# Swaps in a 70-residue minibinder against a DUF1311 domain-containing protein

The target was a DUF1311 domain-containing protein from *Pseudomonas*; the sequence may be one domain of it.

Target sequence: MKMHFKLPLIALSMAACLSANADDSAIIGKECAASNSCVTQTLKDFYAKILPMKLTPAITLTDFNIQQDISVASVLLTQTREQLIETPAEARELSATLDQYAKQMTCGVSQGIEQYYLRTGGQIIWKYYFSDGEYFDSRAFSGCN

Starting binder, the first reference: DEDSSKNLAILLMLNKLKPFLSFSYNIYMQLMSFANKNPEKLKEFIEEFIEWEKEFIEKFKEFIEELLEE

Modelled complex:
């Protein structure tokens, strides 16, 4: 038990060391970071190489339709509504948990390319679906404040 | 430039690792508490997380290898 628990903590520690002080404008260039079309194309190229991707064992990012004005990320859960929700309070808690994750994916890197996309006029909508494809909820980001 | 493009993609992927790895375990465990309140499921959830880490590392290797091939 303790050995399995420590394995994820070790991985998290290594990632923290690798990701310190990231600023994606240093990677893509400040002219690109200020251009919605450049940031949009960079996001398209990046996500085209990695999707679909399990973001956790319980969540798969199945699609990310990236356009200059509005982009839509589609997230598939591994469970059905009936497996996750018995009460309205549980529905609200699940939505809040998914929103926290979506915010971390969109805004977790303080100078990340998704933030530059939002700053240049883009909007990101995260849509959550149960394992049978039933729509659950969504969260829109126009900024990270 | 092909080398600059490959470096750009690698660096962007490394920056994405931070939100995954910093929150993956905690978010996964939080989501699974909704699905099952059974303590015996905890071992299964941890084992699923470990398998996901192995698959994630393998996808990351494939991503790097594809970029180097180009």
């Amino acid at each position: 038990m303790k050995m399995h628990f420590k394995l994820p903590l070790i991985a998290l520690s290594m990632a923290a060391c690798l990701s310190a002080n990231a600023d994606d404008s240093a990677i893509i260039g400040k002219e690109c970071a200020a251009s919605n079309s450049c940031v949009t194309q960079t996001l398209k190229d990046f996500y085209a190489k990695i999707l679909p991707m399990k973001l956790t064992p319980a969540i798969t990012l199945t699609d990310f339709n990236i356009q200059q004005d509005i982009s839509v990320a589609s997230v598939l859960l591994t469970q059905t509504r009936e497996q996750l929700i018995e009460t309205p309070a549980e529905a609200r808690e699940l939505s809040a948990t998914l929103d926290q994750y979506a915010k971390q994916m969109t805004c977790g890197v303080s100078q990340g390319i998704e933030q530059y996309y939002l700053r240049t006029g883009g909007q990101i909508i995260w849509k959550y679906y149960f394992s049978d494809g039933e729509y659950f909820d969504s969260r829109a980001f126009s900024g990270c404040n | 430039d092909e080398d600059s493009s490959k470096n750009l993609a690698i660096l962007l992927m490394l920056n994405k690792l931070k939100p995954f790895l910093s929150f993956s375990y905690n978010i996964y465990m939080q989501l699974m508490s909704f699905a099952n309140k059974n303590p015996e499921k905890l071992k299964e959830f941890i084992e699923e997380f470990i398998e996901w880490e192995k698959e994630f590392i393998e996808k990351f290797k494939e991503f790097i290898e594809e970029l180097l091939e180009e």

Structures and binding effects alike were computed, not measured, and however plausible they look, they remain predictions.

## 1. p.Tyr25Asn with p.Glu48Leu

Together, p.Tyr25Asn and p.Glu48Leu were predicted to weaken binding to the target relative to the starting binder. In that reference, Tyr25 on binder helix 1 lay against target Phe5 and Pro8, while Glu48 on helix 2 only grazed target Pro57. The variant gave no reliable modelled arrangement, so its new contacts could not be read. Asparagine is smaller and lacks an aromatic ring, which may have cost contact with Phe5 and Pro8, but the pair does not show which swap did the harm. The reference stayed as it was.

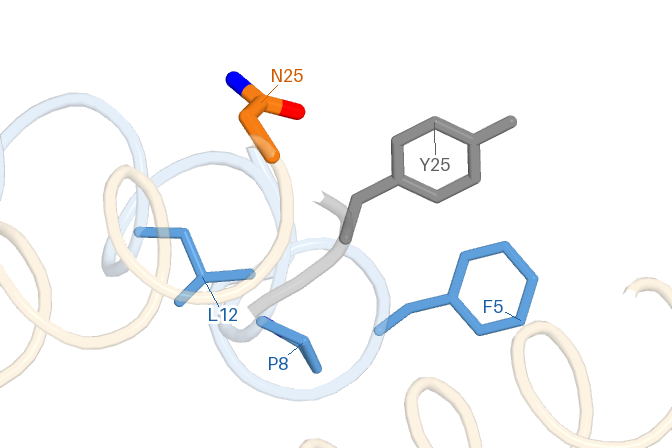
Binder p.Tyr25Asn near target Phe5, Pro8 and Leu12, with the old side chain in gray, the new one in orange and the target residues in blue. Throughout, dashed lines are the polar contacts of just the one model drawn; the text follows the consensus of the predictions, so the two can differ.

## 2. p.Phe49Val

The p.Phe49Val swap, within the binding region of the binder, was predicted to disfavor binding to the target. Phe49 on helix 2 had rested against target Pro8 and Pro57 in the starting binder. With valine, the model again failed to settle on a dependable placement, leaving no replacement contacts to compare. The likely reason is size: valine offers much less nonpolar surface than phenylalanine to cover those two prolines. The swap was not carried forward.

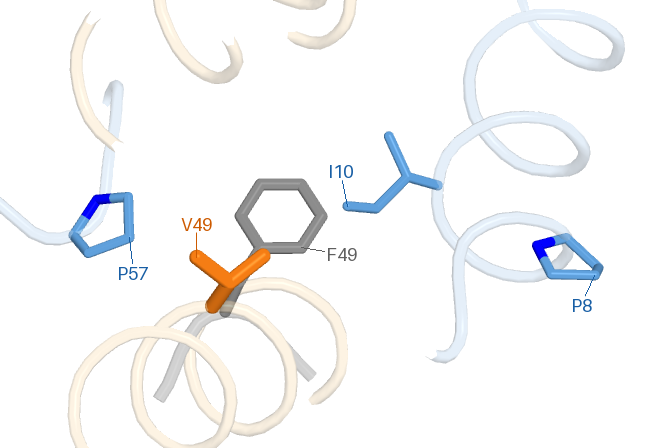
Binder p.Phe49Val near target Pro8, Ile10 and Pro57.

## 3. p.Lys18Leu with p.Trp52Ala

Grafting p.Lys18Leu and p.Trp52Ala onto the reference was predicted to loosen its grip on the target. Lys18 on helix 1 had no steady target contact. Trp52 on helix 2 had many: it lay along target Lys54, Leu55, Thr56 and Pro57, and its side chain hydrogen-bonded to the backbone of Lys54. No trustworthy pose emerged for the variant. Alanine is too small to replace the broad tryptophan ring, a plausible source of the loss, although the two swaps were not separated. The starting binder remained the reference.

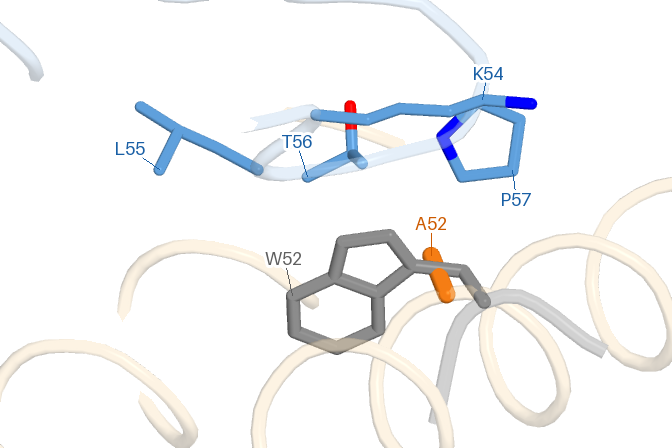
Binder p.Trp52Ala near target Lys54, Leu55, Thr56 and Pro57.

## 4. p.Lys16Phe

For the p.Lys16Phe variant, binding to the target probably improved over the starting binder. Lys16 on helix 1 had touched target Phe46 and formed a salt bridge with target Glu114. Phe16 gave up that charge pairing and lay against target Val109 instead. The pose shifted, and binder Leu12 lost its contacts with target Asp24, Ile27 and Phe46. An uncharged aromatic side chain may simply suit this largely nonpolar area better than lysine. The variant became the new reference.

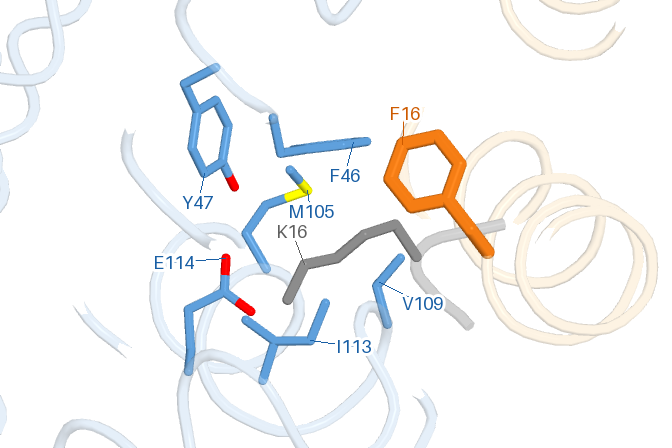
Binder p.Lys16Phe near target Phe46, Tyr47, Met105, Val109, Ile113 and Glu114.

## 5. p.Phe23Tyr

Binding of the target by this binder after p.Phe23Tyr was predicted to have improved by a large margin over the Phe16 reference. Phe23 on helix 1 had met target Tyr101 and Gln104. Tyr23 kept both and also reached Gly108 and Val109. As the pose shifted, binder Ile27 gained target Ile59, while binder Gln30 lost its hydrogen bond to target Thr97. Tyrosine keeps the aromatic ring and adds a polar hydroxyl, which may suit this mixed surface. The swap was carried forward alongside Phe16.

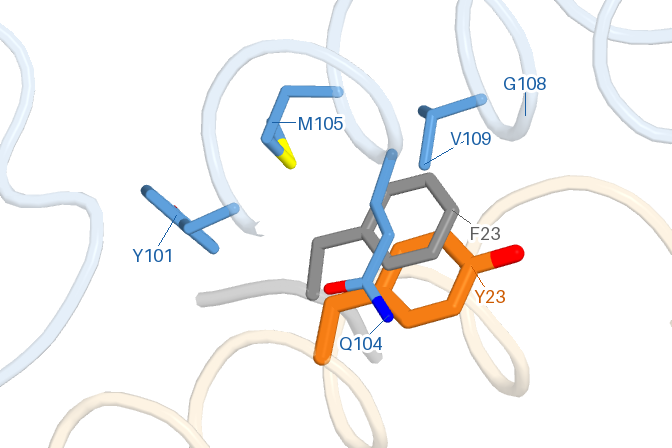
Binder p.Phe23Tyr near target Tyr101, Gln104, Met105, Gly108 and Val109.

## 6. p.Tyr25Gly

The p.Tyr25Gly swap was predicted to weaken binding to the target strongly. In the current reference, Tyr25 no longer had a steady target contact, and Gly25 had none either. The variant's whole pose nevertheless came out different. Direct contacts at this position therefore do not explain the size of the drop. What the swap certainly removed was a large aromatic side chain from helix 1, and its absence may have mattered indirectly. The reference kept Tyr25.

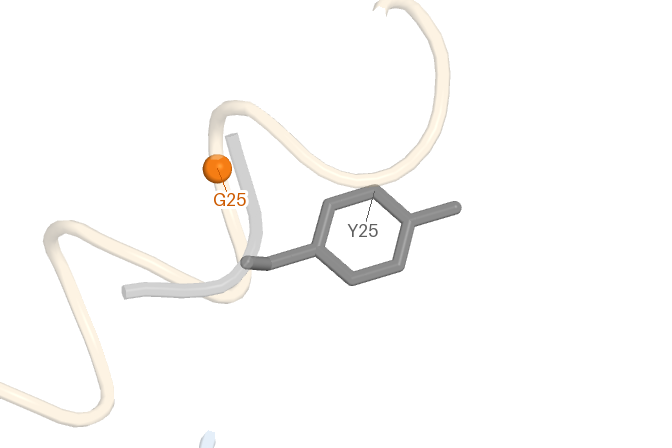
Binder p.Tyr25Gly, with the old binder laid onto the new pose and no target residue close enough to be drawn.

## 7. p.Phe49Val, on the newer reference

Retested within the binding region of the binder, now beside Phe16 and Tyr23, p.Phe49Val was predicted to disfavor binding to the target strongly. Both Phe49 and its valine replacement touched target Pro57, but the overall pose was different. The surviving contact alone does not account for so large a loss. Valine's smaller, non-aromatic side chain may have filled the space less well, in keeping with the earlier test of the same swap. Phe49 was retained.

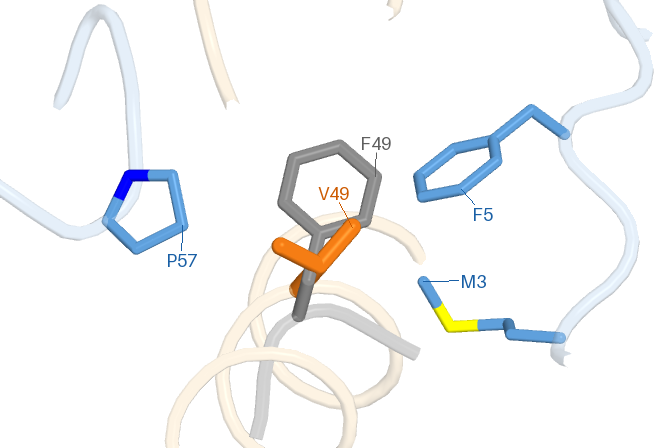
Binder p.Phe49Val near target Met3, Phe5 and Pro57.

## 8. p.Pro19Lys

Grafting p.Pro19Lys onto the reference was predicted to leave its grip on the target about unchanged. Pro19 on helix 1 had made only slight contact with target Val109. Lys19 did visibly more: it touched target Met105 and Val109, its side chain hydrogen-bonded to the backbone of Met105, and it formed a salt bridge with target Glu114.

The pose shifted too. Binder Leu8 gained target Glu31 and Thr42, and binder Leu11 gained Asp24. Against that, binder Phe16 lost Val109, binder Phe20 lost Met105, and the side chain of binder Ser24 lost its hydrogen bond to the backbone of Leu55. The gains and losses may have offset each other. The swap was not adopted.

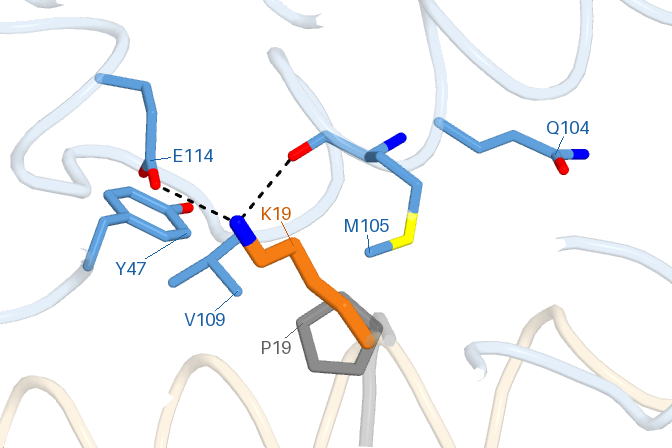
Binder p.Pro19Lys near target Tyr47, Gln104, Met105, Val109 and Glu114, with the old binder laid onto the new pose.

## 9. p.Leu12Val

For the p.Leu12Val variant, binding to the target probably persisted essentially unchanged. Leu12 on helix 1 had no steady target contact in the reference, and Val12 came only marginally close to target Met14 and Leu18 after a shift in pose. Exchanging one nonpolar side chain for a slightly smaller one, where little was being touched, plausibly had little to alter. Leu12 stayed.

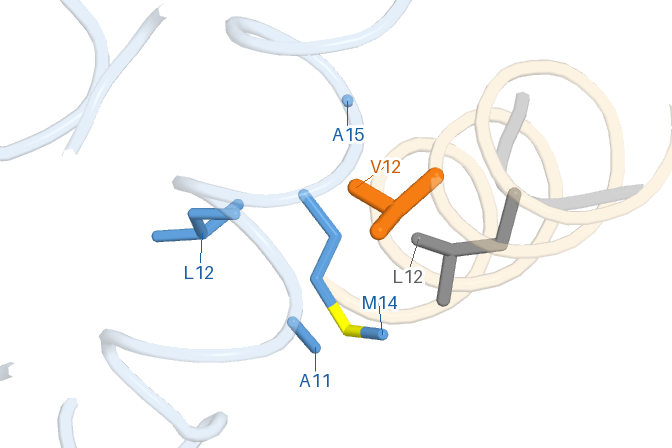
Binder p.Leu12Val near target Ala11, Leu12, Met14 and Ala15.

## 10. p.Leu12Phe

Binding of the target by this binder after p.Leu12Phe was predicted to have remained comparable. The larger Phe12 did find a partner, target Ile27, where Leu12 had none. The pose shifted, and binder Pro19 gained contact with target Val109. These extra nonpolar contacts brought no clear predicted benefit, and the contact list does not say why. With valine and phenylalanine giving similar results, position 12 appeared tolerant of nonpolar side chains of different sizes. The reference was unchanged.

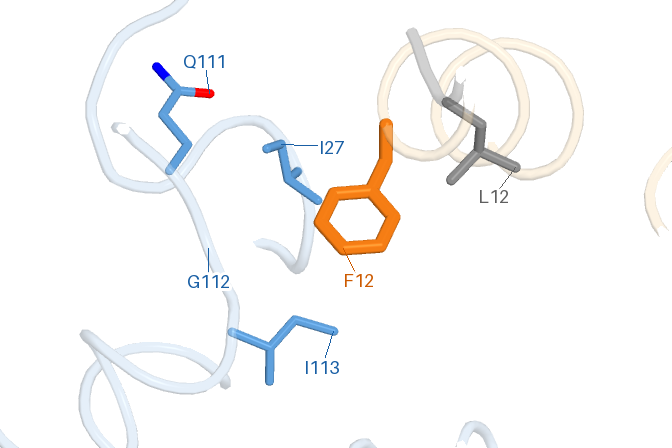
Binder p.Leu12Phe near target Ile27, Gln111, Gly112 and Ile113, with the old binder laid onto the new pose.

## 11. p.Leu12Ile with p.Phe20Arg

Together, p.Leu12Ile and p.Phe20Arg were predicted to weaken binding to the target. Ile12 gained target Phe46. At position 20, also on helix 1, phenylalanine had covered target Met53, Leu55, Met105 and Val109. Arg20 kept only Met105 among these, adding a side-chain hydrogen bond to its backbone and a salt bridge with target Glu114.

Elsewhere, binder Leu11 gained target Asp24 and Ile27, while binder Phe16 exchanged Val109 for Phe46. A charged side chain may be a poor substitute for nonpolar cover here, though the paired swaps leave the blame unassigned. Neither was kept.

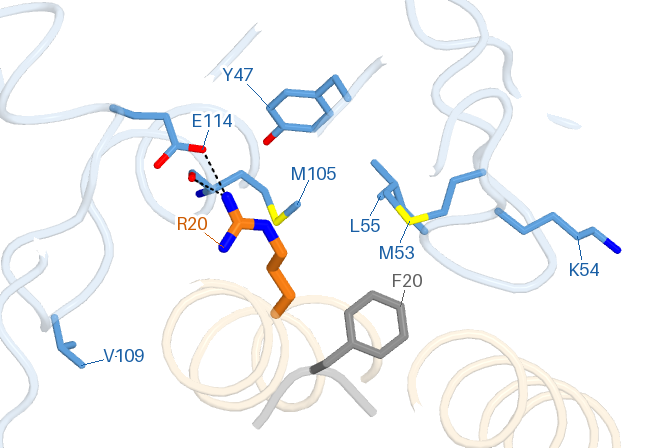
Binder p.Phe20Arg near target Tyr47, Met53, Lys54, Leu55, Met105, Val109 and Glu114.

## 12. p.Phe20Val

The p.Phe20Val swap, within the binding region of the binder, was predicted to favor binding to the target. Val20 retained only target Leu55 from the four residues Phe20 had touched. Its neighbors changed as the pose shifted: binder Leu12 and Phe16 both gained target Phe46, and binder Leu14 gained Leu18. Phe16 lost Val109, and the side chain of Ser24 lost its hydrogen bond to the backbone of Leu55. A smaller side chain that is still nonpolar may have let the surrounding residues settle better. Val20 joined Phe16 and Tyr23 in the new reference.

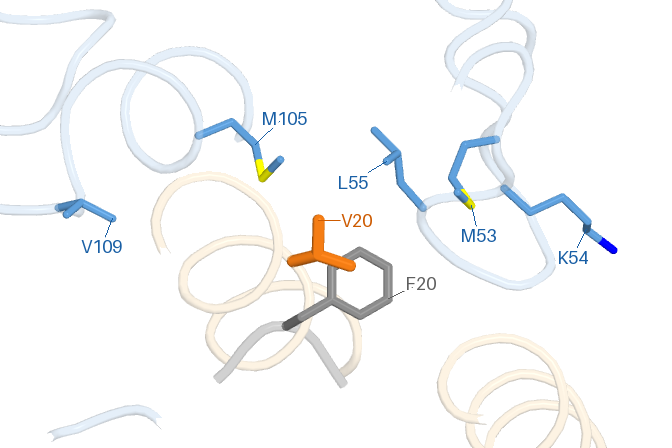
Binder p.Phe20Val near target Met53, Lys54, Leu55, Met105 and Val109.

## 13. p.Tyr25Asp

Grafting p.Tyr25Asp onto the reference was predicted to loosen its grip on the target greatly. Tyr25 had again been in contact with target Phe5; Asp25 had no steady partner. The pose shifted, costing binder Leu12 its contacts with target Phe46 and Ile113, and binder Met13 its contact with Phe46. New contacts from binder Ile10 to target Leu18, and from binder Met13 and Leu14 to target Met14, evidently did not compensate. A small, charged side chain cannot replace tyrosine's aromatic surface beside Phe5, which may explain part of the loss. Tyr25 remained.

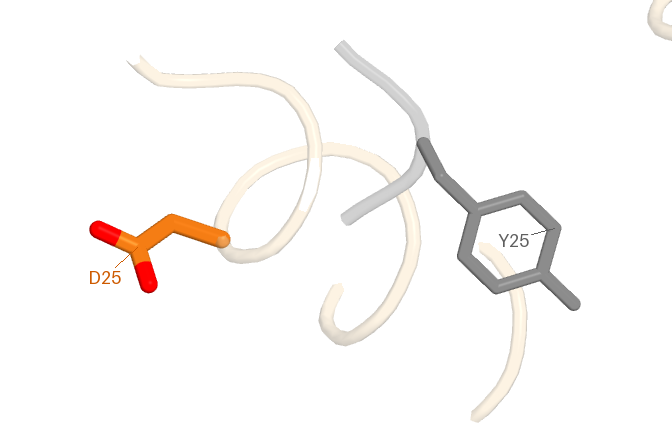
Binder p.Tyr25Asp, with the old binder laid onto the new pose and no target residue close enough to be drawn.

## 14. p.Pro19Lys with p.Trp52Phe

For the variant combining p.Pro19Lys and p.Trp52Phe, binding to the target probably improved. Lys19 kept proline's contacts with target Met105 and Val109, then added a side-chain hydrogen bond to the backbone of Met105 and a salt bridge with target Glu114. Phe52 still covered target Lys54, Leu55, Thr56 and Pro57, but lost tryptophan's hydrogen bond to the backbone of Lys54.

Binder Met13 gained target Lys49, Asn15 gained Val109, and Ser24's side chain regained its hydrogen bond to the backbone of Leu55; binder Glu53 lost Pro8. Lysine's positive charge suits Glu114, but the credit cannot be divided between the swaps. Both entered the reference.

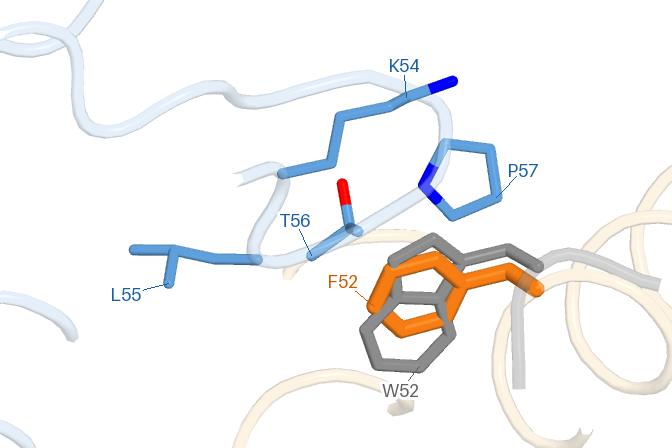
Binder p.Trp52Phe near target Lys54, Leu55, Thr56 and Pro57.

## 15. p.Ile27Thr with p.Ile57Val

Binding of the target by this binder after p.Ile27Thr and p.Ile57Val was predicted to have remained comparable. Ile27 on helix 1 had touched target Ile59, Thr97 and Tyr101; Thr27 kept only Tyr101. On helix 2, Ile57 had met target Met14, and Val57 had no steady contact. The smaller side chains gave up nonpolar contact without a clear predicted penalty, which the contacts do not explain. Both isoleucines stayed.

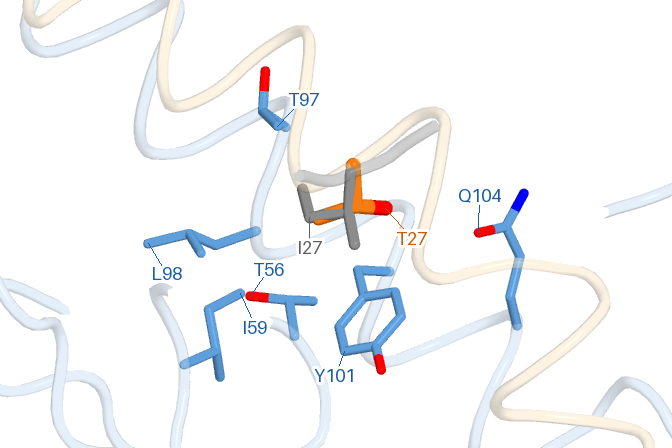
Binder p.Ile27Thr near target Thr56, Ile59, Thr97, Leu98, Tyr101 and Gln104.

## 16. p.Phe34Leu

The p.Phe34Leu swap was predicted to leave binding to the target about unchanged. Near the end of helix 1, Phe34 lay against target Leu84, Glu93 and Leu94. Leu34 kept the last two and exchanged Leu84 for Glu90. Leucine is also nonpolar and fairly large, so it may have preserved enough of the original cover. The reference kept Phe34.

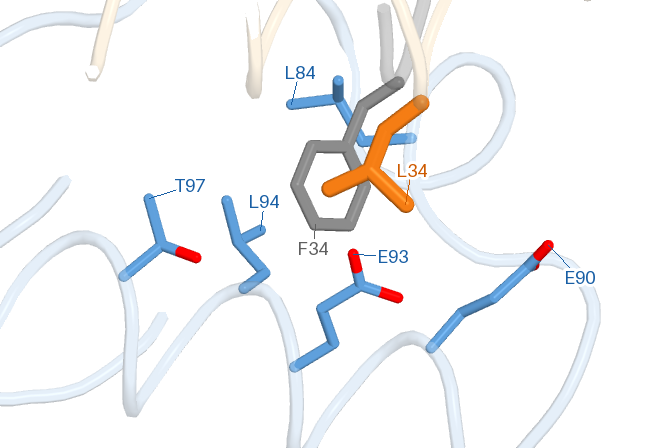
Binder p.Phe34Leu near target Leu84, Glu90, Glu93, Leu94 and Thr97.

## 17. p.Glu53Lys

The p.Glu53Lys swap, within the binding region of the binder, was predicted to have a neutral influence on binding to the target. Glu53 on helix 2 had only brushed target Ala11, and Lys53 made no steady contact. Even a full reversal of charge probably mattered little where neither side chain was firmly engaged. Glu53 was retained.

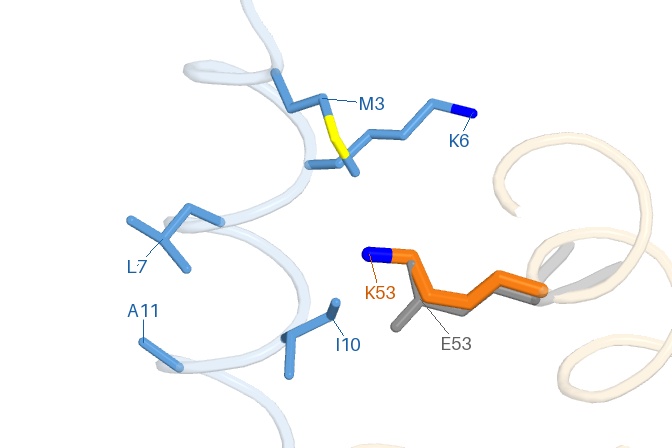
Binder p.Glu53Lys near target Met3, Lys6, Leu7, Ile10 and Ala11.

## 18. p.Leu14Arg

Grafting p.Leu14Arg onto the reference was predicted to leave its grip on the target about unchanged. Leu14 on helix 1 had rested against target Leu18, and Arg14 touched it only lightly. Binder Leu11 gained target Ile28 and Leu12 gained Thr42, while Met13 lost Ile50 and Ser24 lost its hydrogen bond to Tyr101. These small exchanges may have balanced out. Leu14 stayed.

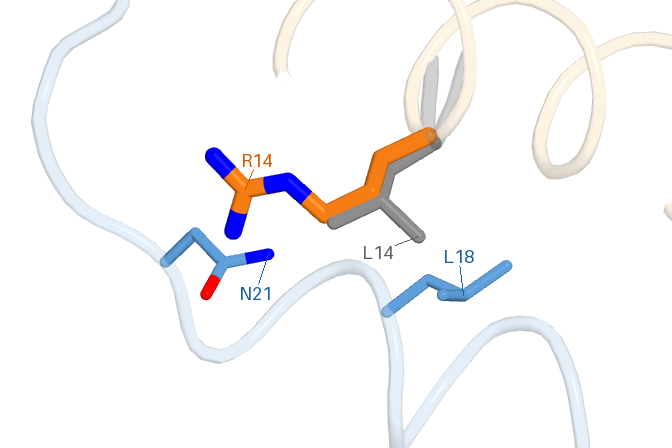
Binder p.Leu14Arg near target Leu18 and Asn21.

## Final design

The overall best was the reference carrying p.Lys16Phe, p.Pro19Lys, p.Phe20Val, p.Phe23Tyr and p.Trp52Phe, with predicted binding far better than that of the starting binder.

Final binder: DEDSSKNLAILLMLNFLKKVLSYSYNIYMQLMSFANKNPEKLKEFIEEFIEFEKEFIEKFKEFIEELLEE

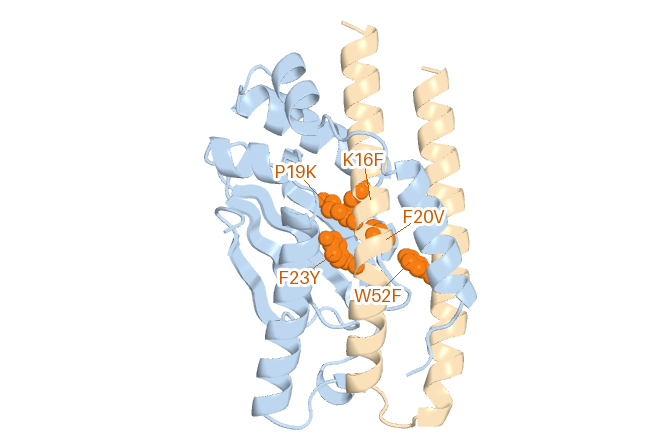
The whole final complex, with the target in pale blue, the binder in pale orange and the side chains that differ from the start as orange spheres.

## What this target wants from a binder

The predictions favor a mostly nonpolar helix 1 with a few well-placed polar groups. Position 16 favored phenylalanine over lysine; in the final model it sits among target Phe46, Tyr47, Ile50, Met53 and Leu55. Position 23 favored tyrosine, an aromatic ring with a hydroxyl, beside target Tyr101, Gln104 and Gly108. Position 20 favored a small nonpolar valine near Leu55. Arginine there is best avoided, with the caution that it was tested only alongside a second swap.

Lysine at position 19 is a reasonable choice facing target Glu114 and the backbone of Met105, but it was neutral alone and improved matters only in company with Phe52. On helix 2, position 52 appears to want an aromatic side chain over target Lys54 to Pro57, since phenylalanine was accepted and alanine was not, although both were tested in pairs. Phe49, against Pro57, should not be trimmed to valine, which did poorly on two different references.

Tyr25 deserves the same protection: asparagine, glycine and aspartate all accompanied losses, even though its direct contacts were inconsistent and asparagine was not tested alone. Positions 12, 14, 34 and 53 tolerated the single swaps tried, and the paired changes at 27 and 57 were also neutral, so these sites offer more freedom but showed no clear route to improvement. Above all, the predictions favor fit over the number of contacts: Val20 touched less than Phe20, yet came out ahead.